Student: What surface does this nanobody cover on its target, a DUF4258 domain-containing protein from Cyanophyceae?

The target sequence is: MNSAEKSALIVELAQLGIKHTPEKIVKIAKQADGKIVFLEEGNSDSGLQHILKEHSLEFADQGIKQNQIPDVIITALTEGKMIGYQGRKKTRIIYEVNFNGKTHYIALTVSDNGYIVGANPRTYP

The starting nanobody is: QVQLQESGGGLVQPGGSLRLSCAASGSTFSNNNFGWYRQPPGKQREWVATIYDSGGTIYADSVKGRFAISRDNAKNTVYLQMNDLKPEDTAVYYCNAANLIADSWGQGTQVTVSS

The two are predicted to dock like this:
């Protein structure tokens, strides 16, 4: 995604009245149904910093380097297949995604407004 | 939940100025982004401007250079300064507050720009 495309989606977030911090957006994309999903730098409780703190070693065990984690998350949400749920309340959706020629299973929590709260890799569906 | 009340609308001649106010109550003002939207007669609601919790601002092309959004955290109030008003600015203007959980809308204030 080029800089103009990223900027256009950020303007669209503003137009829709969606809470965001433009300078902290790491990745942003539109899903097939038109929903905008976005990953911010975040903090210890949500977003990229939270994901790295909690799960960077699990991603690495599956061959996903720390600097690739934003890309695999966005690829899962734009190109992946929803295959199930993680957790008792079914709040985290599991995506099957091909990334760098390998099938991965990524569980993602995305808020109703498109903010990416958390992500963890799985070894099985 | 944030409750919002707009004020400051009215009738103004082309080229005139008007300042809209949006008083917020009910939750932490500083955690919200705020926006102004307008609905012209017979048209869909359109975005006008946004002010972020950081204080940064962004505007629709049709109002750049004429309108200014601002916020006063001490008064829990958001403003829209509208200058060089044109007939196409005639609309009901709505204030919006957004946080990570929900957004809130005011009831709207009418702005009419007419000779």
């Amino acid at each position: 995604m080029n800089s103009a495309e990223k900027s256009a989606l950020i303007v669209e977030l503003a137009q829709l009245g969606i809470k965001h911090t433009p300078e902290k957006i790491v990745k942003i994309a539109k899903q097939a149904d038109g929903k905008i999903v976005f990953l911010e730098e975040g903090n210890s409780d949500s977003g990229l910093q939270h994901i790295l703190k909690e799960h960077s070693l699990e991603f690495a065990d599956q061959g996903i380097k720390q600097n690739q984690i934003p890309d695999v998350i966005i690829t899962a949400l734009t190109e992946g297949k929803m295959i199930g749920y993680q957790g008792r309340k079914k709040t985290r959706i599991i995506y099957e995604v091909n990334f760098n020629g390998k099938t991965h299973y990524i569980a993602l929590t995305v808020s109703d407004n498109g903010y990416i709260v958390g992500a963890n890799p799985r070894t099985y569906p | 939940q944030v409750q919002l009340q707009e004020s400051g609308g009215g009738l103004v001649q082309p080229g005139g100025s008007l300042r809209l106010s949006c008083a917020a109550s009910g939750s932490t003002f500083s955690n919200n982004n705020f926006g102004w939207y307008r609905q012209p007669p017979g048209k869909q609601r359109e975005w006008v401007a946004t002010i972020y919790d950081s204080g940064g601002t962004i505007y629709a092309d049709s109002v750049k250079g004429r309108f200014a959004i601002s916020r006063d955290n001490a008064k829990n109030t958001v403003y829209l300064q509208m200058n060089d008003l044109k007939p196409e600015d005639t609309a009901v203007y709505y204030c919006n507050a957004a946080n990570l959980i929900a957004d809130s809308w005011g009831q709207g204030t009418q702005v009419t720009v007419s000779s």

Tutor: It covers a helix end and the adjoining loop, from target A14 to P22. Binder Y37 and N33 hydrogen-bond to backbone there, W47 and Y52 provide aromatic packing, and N31, D53 and L100 surround target K19. Numbering is sequential along each chain, with no antibody scheme. All structures and binding effects here are computed from modelled interfaces, not measured.

Student: With that nanobody as the parent sequence, how do N32D and D53W together affect complex formation?

Tutor: It is predicted to be strongly disfavoured. Binder N32 only grazes target K19, but D53 forms a salt bridge with it, which tryptophan cannot do. The candidate has no reliable pose, perhaps for that reason, though either substitution could be responsible.

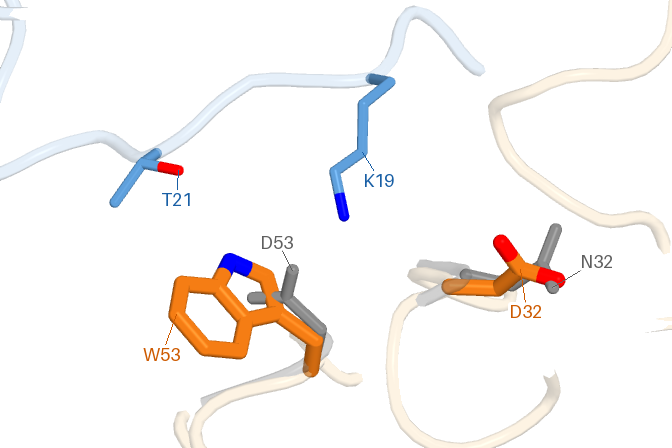
N32D and D53W overlaid on the parent pose near target K19 and T21, with old side chains grey, new ones orange and target residues blue. Throughout, dashed lines are the polar contacts of just the one model drawn; the description keeps to bonds found in a majority of the models.

Student: Does T50Q with A98V help or hurt?

Tutor: It hurts badly in the prediction. Binder T50 sits at the edge of contact with target A14, as binder A98 does with target G17 and K19. Both replacements are bulkier and no dependable pose emerges, suggesting crowding at one site or both.

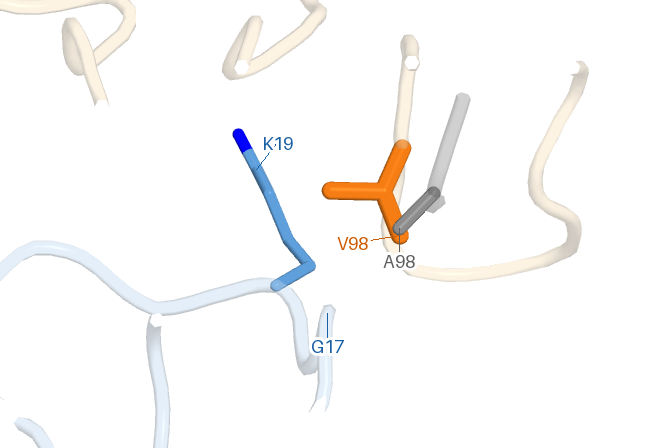
A98V beside target G17 and K19.

Student: Would swapping the parent sequence for the Y52D candidate improve our hit?

Tutor: No, a large predicted setback. Binder Y52 hydrogen-bonds to target H20 and rests against H20 and P22. With aspartate the placement becomes uncertain, probably because a short, charged group cannot replace the ring's broad packing surface.

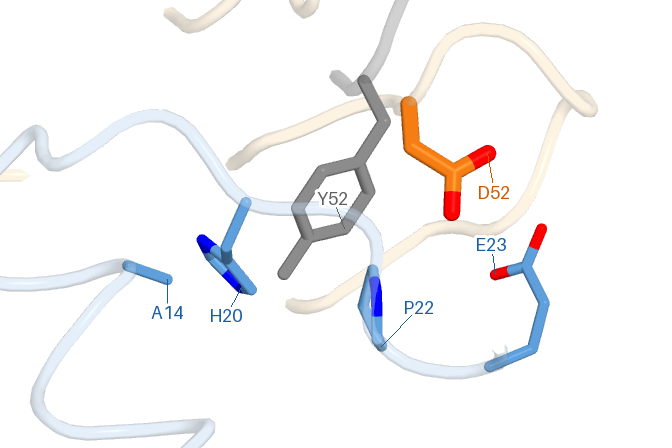
Y52D with target A14, H20, P22 and E23.

Student: What is the effect of T50I alone on complex formation?

Tutor: It is predicted to be heavily disfavoured. Binder T50 only brushes target A14, yet isoleucine leaves no convincing pose. That faint contact explains little; threonine's smaller size or its hydroxyl may matter.

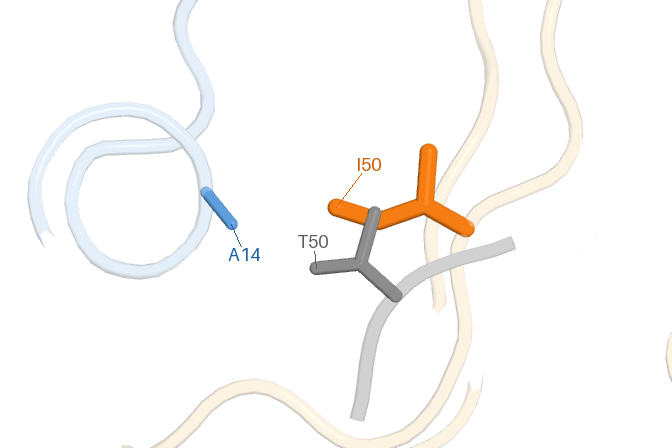
T50I next to target A14.

Student: Do T50L and Y52K help or hurt?

Tutor: They are predicted to hurt severely. Leucine adds bulk near target A14, and lysine replaces the ring lying against target H20 and P22. Either could explain why the candidate cannot be placed reliably.

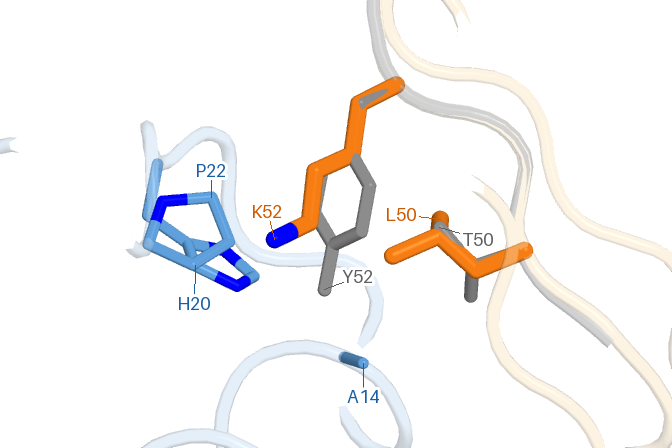
T50L and Y52K overlaid on the parent pose, with target A14, H20 and P22.

Student: Would N96S be an improvement?

Tutor: No, it is predicted to be a lateral change. Binder N96 skims target G17, while serine makes no consistent contact, so little seems to be lost. The parent sequence stays.

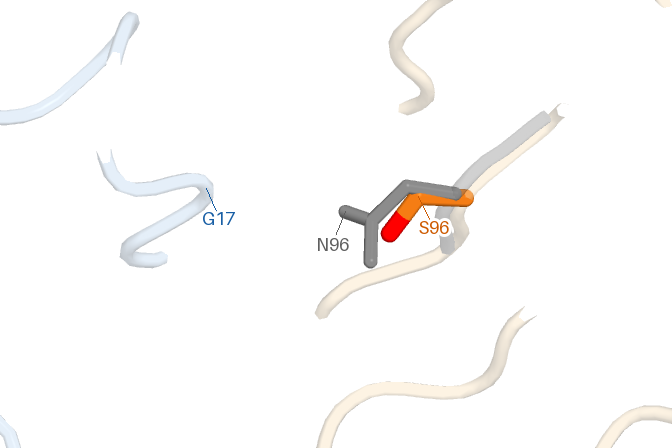
N96S near target G17.

Student: How does complex formation respond to N33E?

Tutor: It is expected to be strongly disfavoured. Binder N33 hydrogen-bonds to the backbone of target H20, and glutamate yields no trustworthy pose. Its longer side chain may not fit so close to the loop.

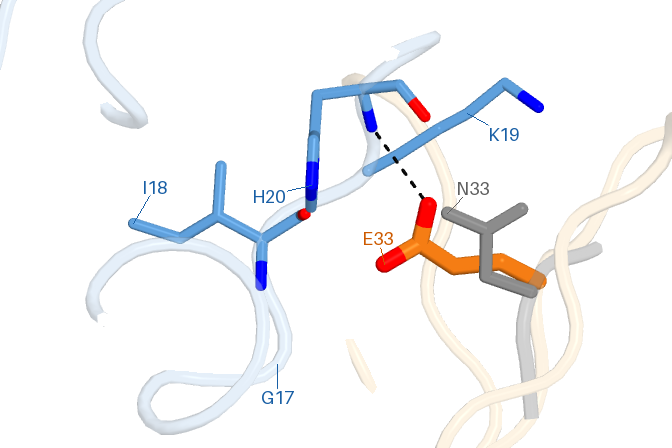
N33E with target G17, I18, K19 and H20.

Student: Does Y52R help or hurt?

Tutor: It hurts greatly, by the prediction. Arginine is long and can donate hydrogen bonds, yet the pose is again unresolved. Target H20 and P22 seem to prefer an uncharged aromatic partner.

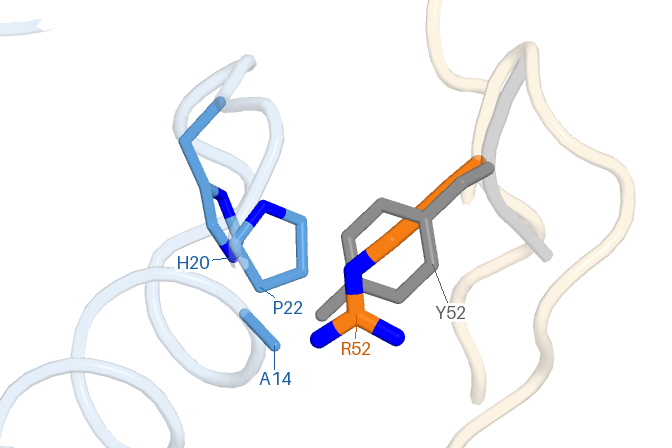
Y52R with target A14, H20 and P22.

Student: Would switching to D103R improve our hit?

Tutor: Yes, a predicted improvement. Binder D103 hardly reaches target G17, whereas arginine lies against it and hydrogen-bonds to the backbone of target L16. Helix ends often expose carbonyls, which may favour a donor over an acid. Binder L100 also gains packing with target Y115 and a backbone hydrogen bond to target N113. This candidate becomes the parent sequence.

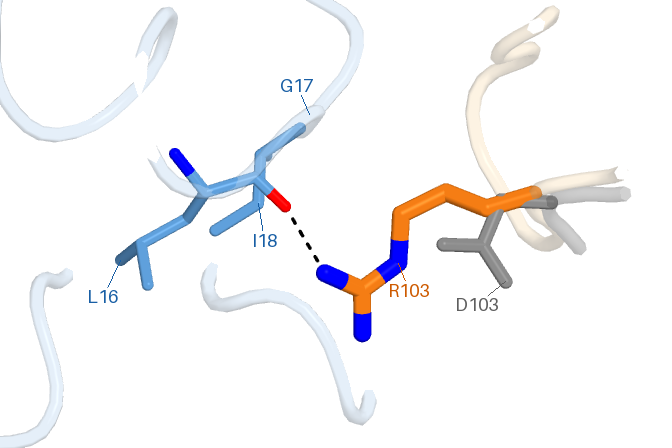
D103R with target L16, G17 and I18.

Student: What do N33D and L100Y together do to complex formation?

Tutor: It is predicted to be favoured. Binder D33 keeps asparagine's packing against target K19 and its bond to the H20 backbone, and adds a salt bridge to K19. Unlike glutamate, it brings charge without extra length.

Binder Y100 retains leucine's packing against target K19 and Y115 and loses the backbone bond to N113. Its larger, hydroxyl-bearing side chain also meets target H20 and E40, hydrogen-bonding to T21 and E40. Binder R103 now touches target I18 too. Both substitutions carry forward, and neither can be credited separately.

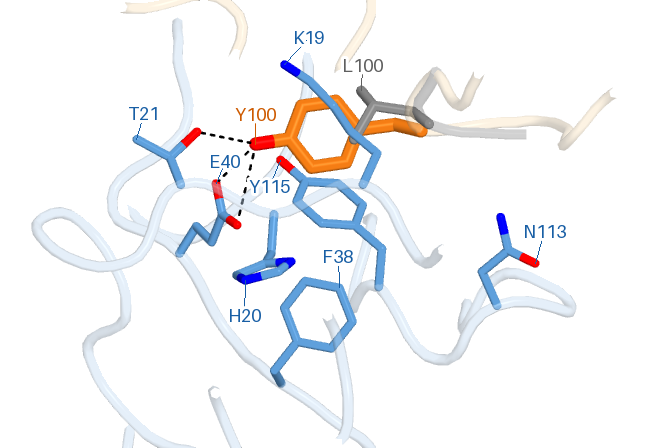
L100Y among target K19, H20, T21, F38, E40, N113 and Y115.

Student: Does D33Y with T50E help or hurt?

Tutor: The pair is predicted to hurt badly. Tyrosine gives up the salt bridge to target K19, and glutamate puts a larger, charged group near target A14. No credible pose results, possibly because both positions need small residues.

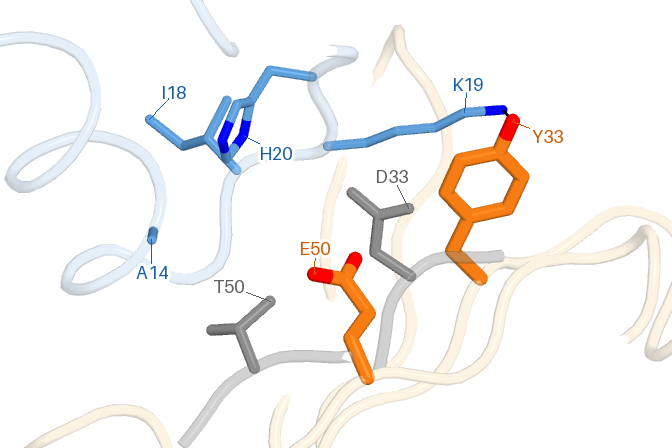
D33Y and T50E with target A14, I18, K19 and H20.

Student: Would A98G with A102P improve on the parent sequence?

Tutor: No, a major predicted setback. Binder A98 now nestles against target K19, while binder A102 only grazes target N113. Glycine removes a packing methyl group and proline restricts the backbone, so either might disturb CDR3, the binder's third variable loop. The candidate's pose is too uncertain to tell.

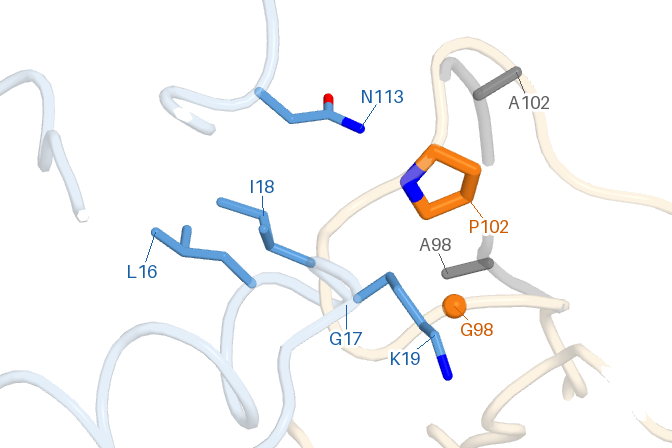
A98G and A102P overlaid on the parent pose, with target L16 to K19 and N113.

Student: How does I101F affect complex formation?

Tutor: It is predicted to be favoured. Binder I101 scarcely meets target N113, but phenylalanine settles against S111 and V117 on the target's strands, plausibly burying more nonpolar surface. Binder N99 also gains a backbone hydrogen bond to target N113. I101F joins the parent sequence.

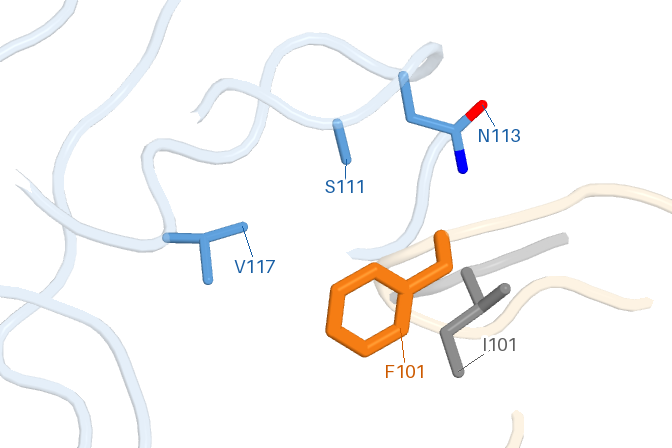
I101F with target S111, N113 and V117.

Student: Does N32Y help or hurt?

Tutor: Neither, in the prediction. Asparagine and tyrosine both make only glancing contact with target K19, so the ring apparently adds nothing. The binder keeps N32.

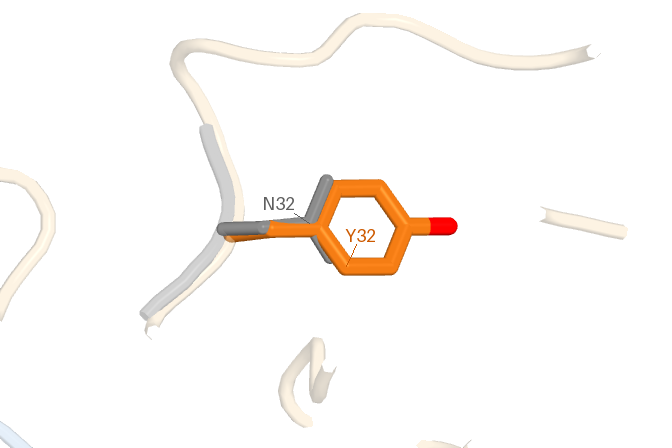
N32Y, with no target residue close enough to draw.

Student: Would the R103K candidate improve our hit?

Tutor: No, a lateral change is predicted. Lysine keeps the bond to target L16's backbone and the packing against G17, but loses arginine's contacts with target I18 and N113. Those therefore seem secondary, though R103 stays.

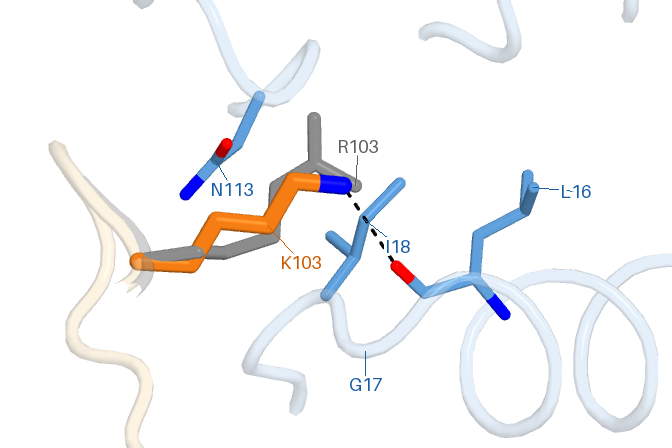
R103K with target L16, G17, I18 and N113.

Student: What does N31W do to complex formation?

Tutor: It is predicted to leave it essentially unaffected. Both residues make a backbone hydrogen bond to target K19, which probably depends little on the binder's side chain. The parent sequence is unchanged.

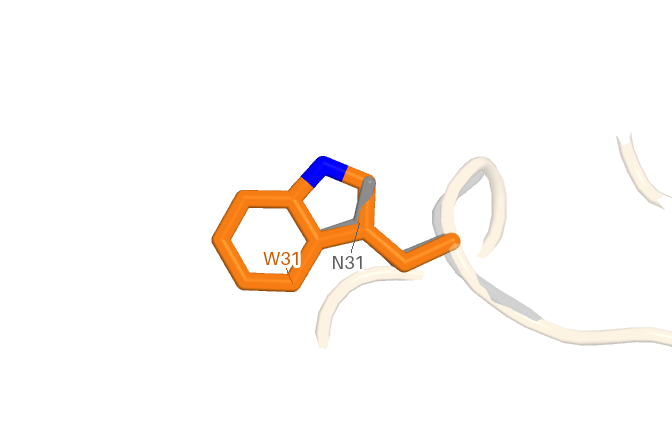
N31W, with no target residue near enough to show.

Student: Which design comes out best, and what does this target want from a binder?

Tutor: The best carries N33D, L100Y, I101F and D103R, and is predicted to be far better than the start.

Its sequence is: QVQLQESGGGLVQPGGSLRLSCAASGSTFSNNDFGWYRQPPGKQREWVATIYDSGGTIYADSVKGRFAISRDNAKNTVYLQMNDLKPEDTAVYYCNAANYFARSWGQGTQVTVSS

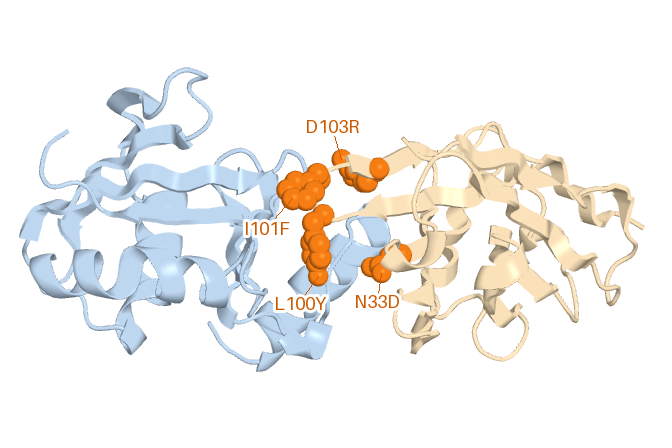
The whole final complex, with the target pale blue, the binder pale orange and side chains that differ from the start as orange spheres.

Tutor: The predictions favour surrounding target K19 with short acids at binder 33 and 53 and packing from binder A98 and Y100. They favour aromatic binder residues across the site: Y52 against target H20 and P22, Y100 reaching target T21, F38, E40 and Y115, and F101 against target S111 and V117. Binder 103 suits a long, positive donor, arginine or lysine, facing target L16's backbone. Binder Y37 and W47 hold the target's helix end, though no candidate tests them.

Binder 31, 32 and 96 tolerate the substitutions tried, without gain. The predictions disfavour a charged residue at binder 52 and larger residues at 33 or 50. Replacing binder D53, A98 or A102 also looks risky, although that evidence comes only from paired substitutions.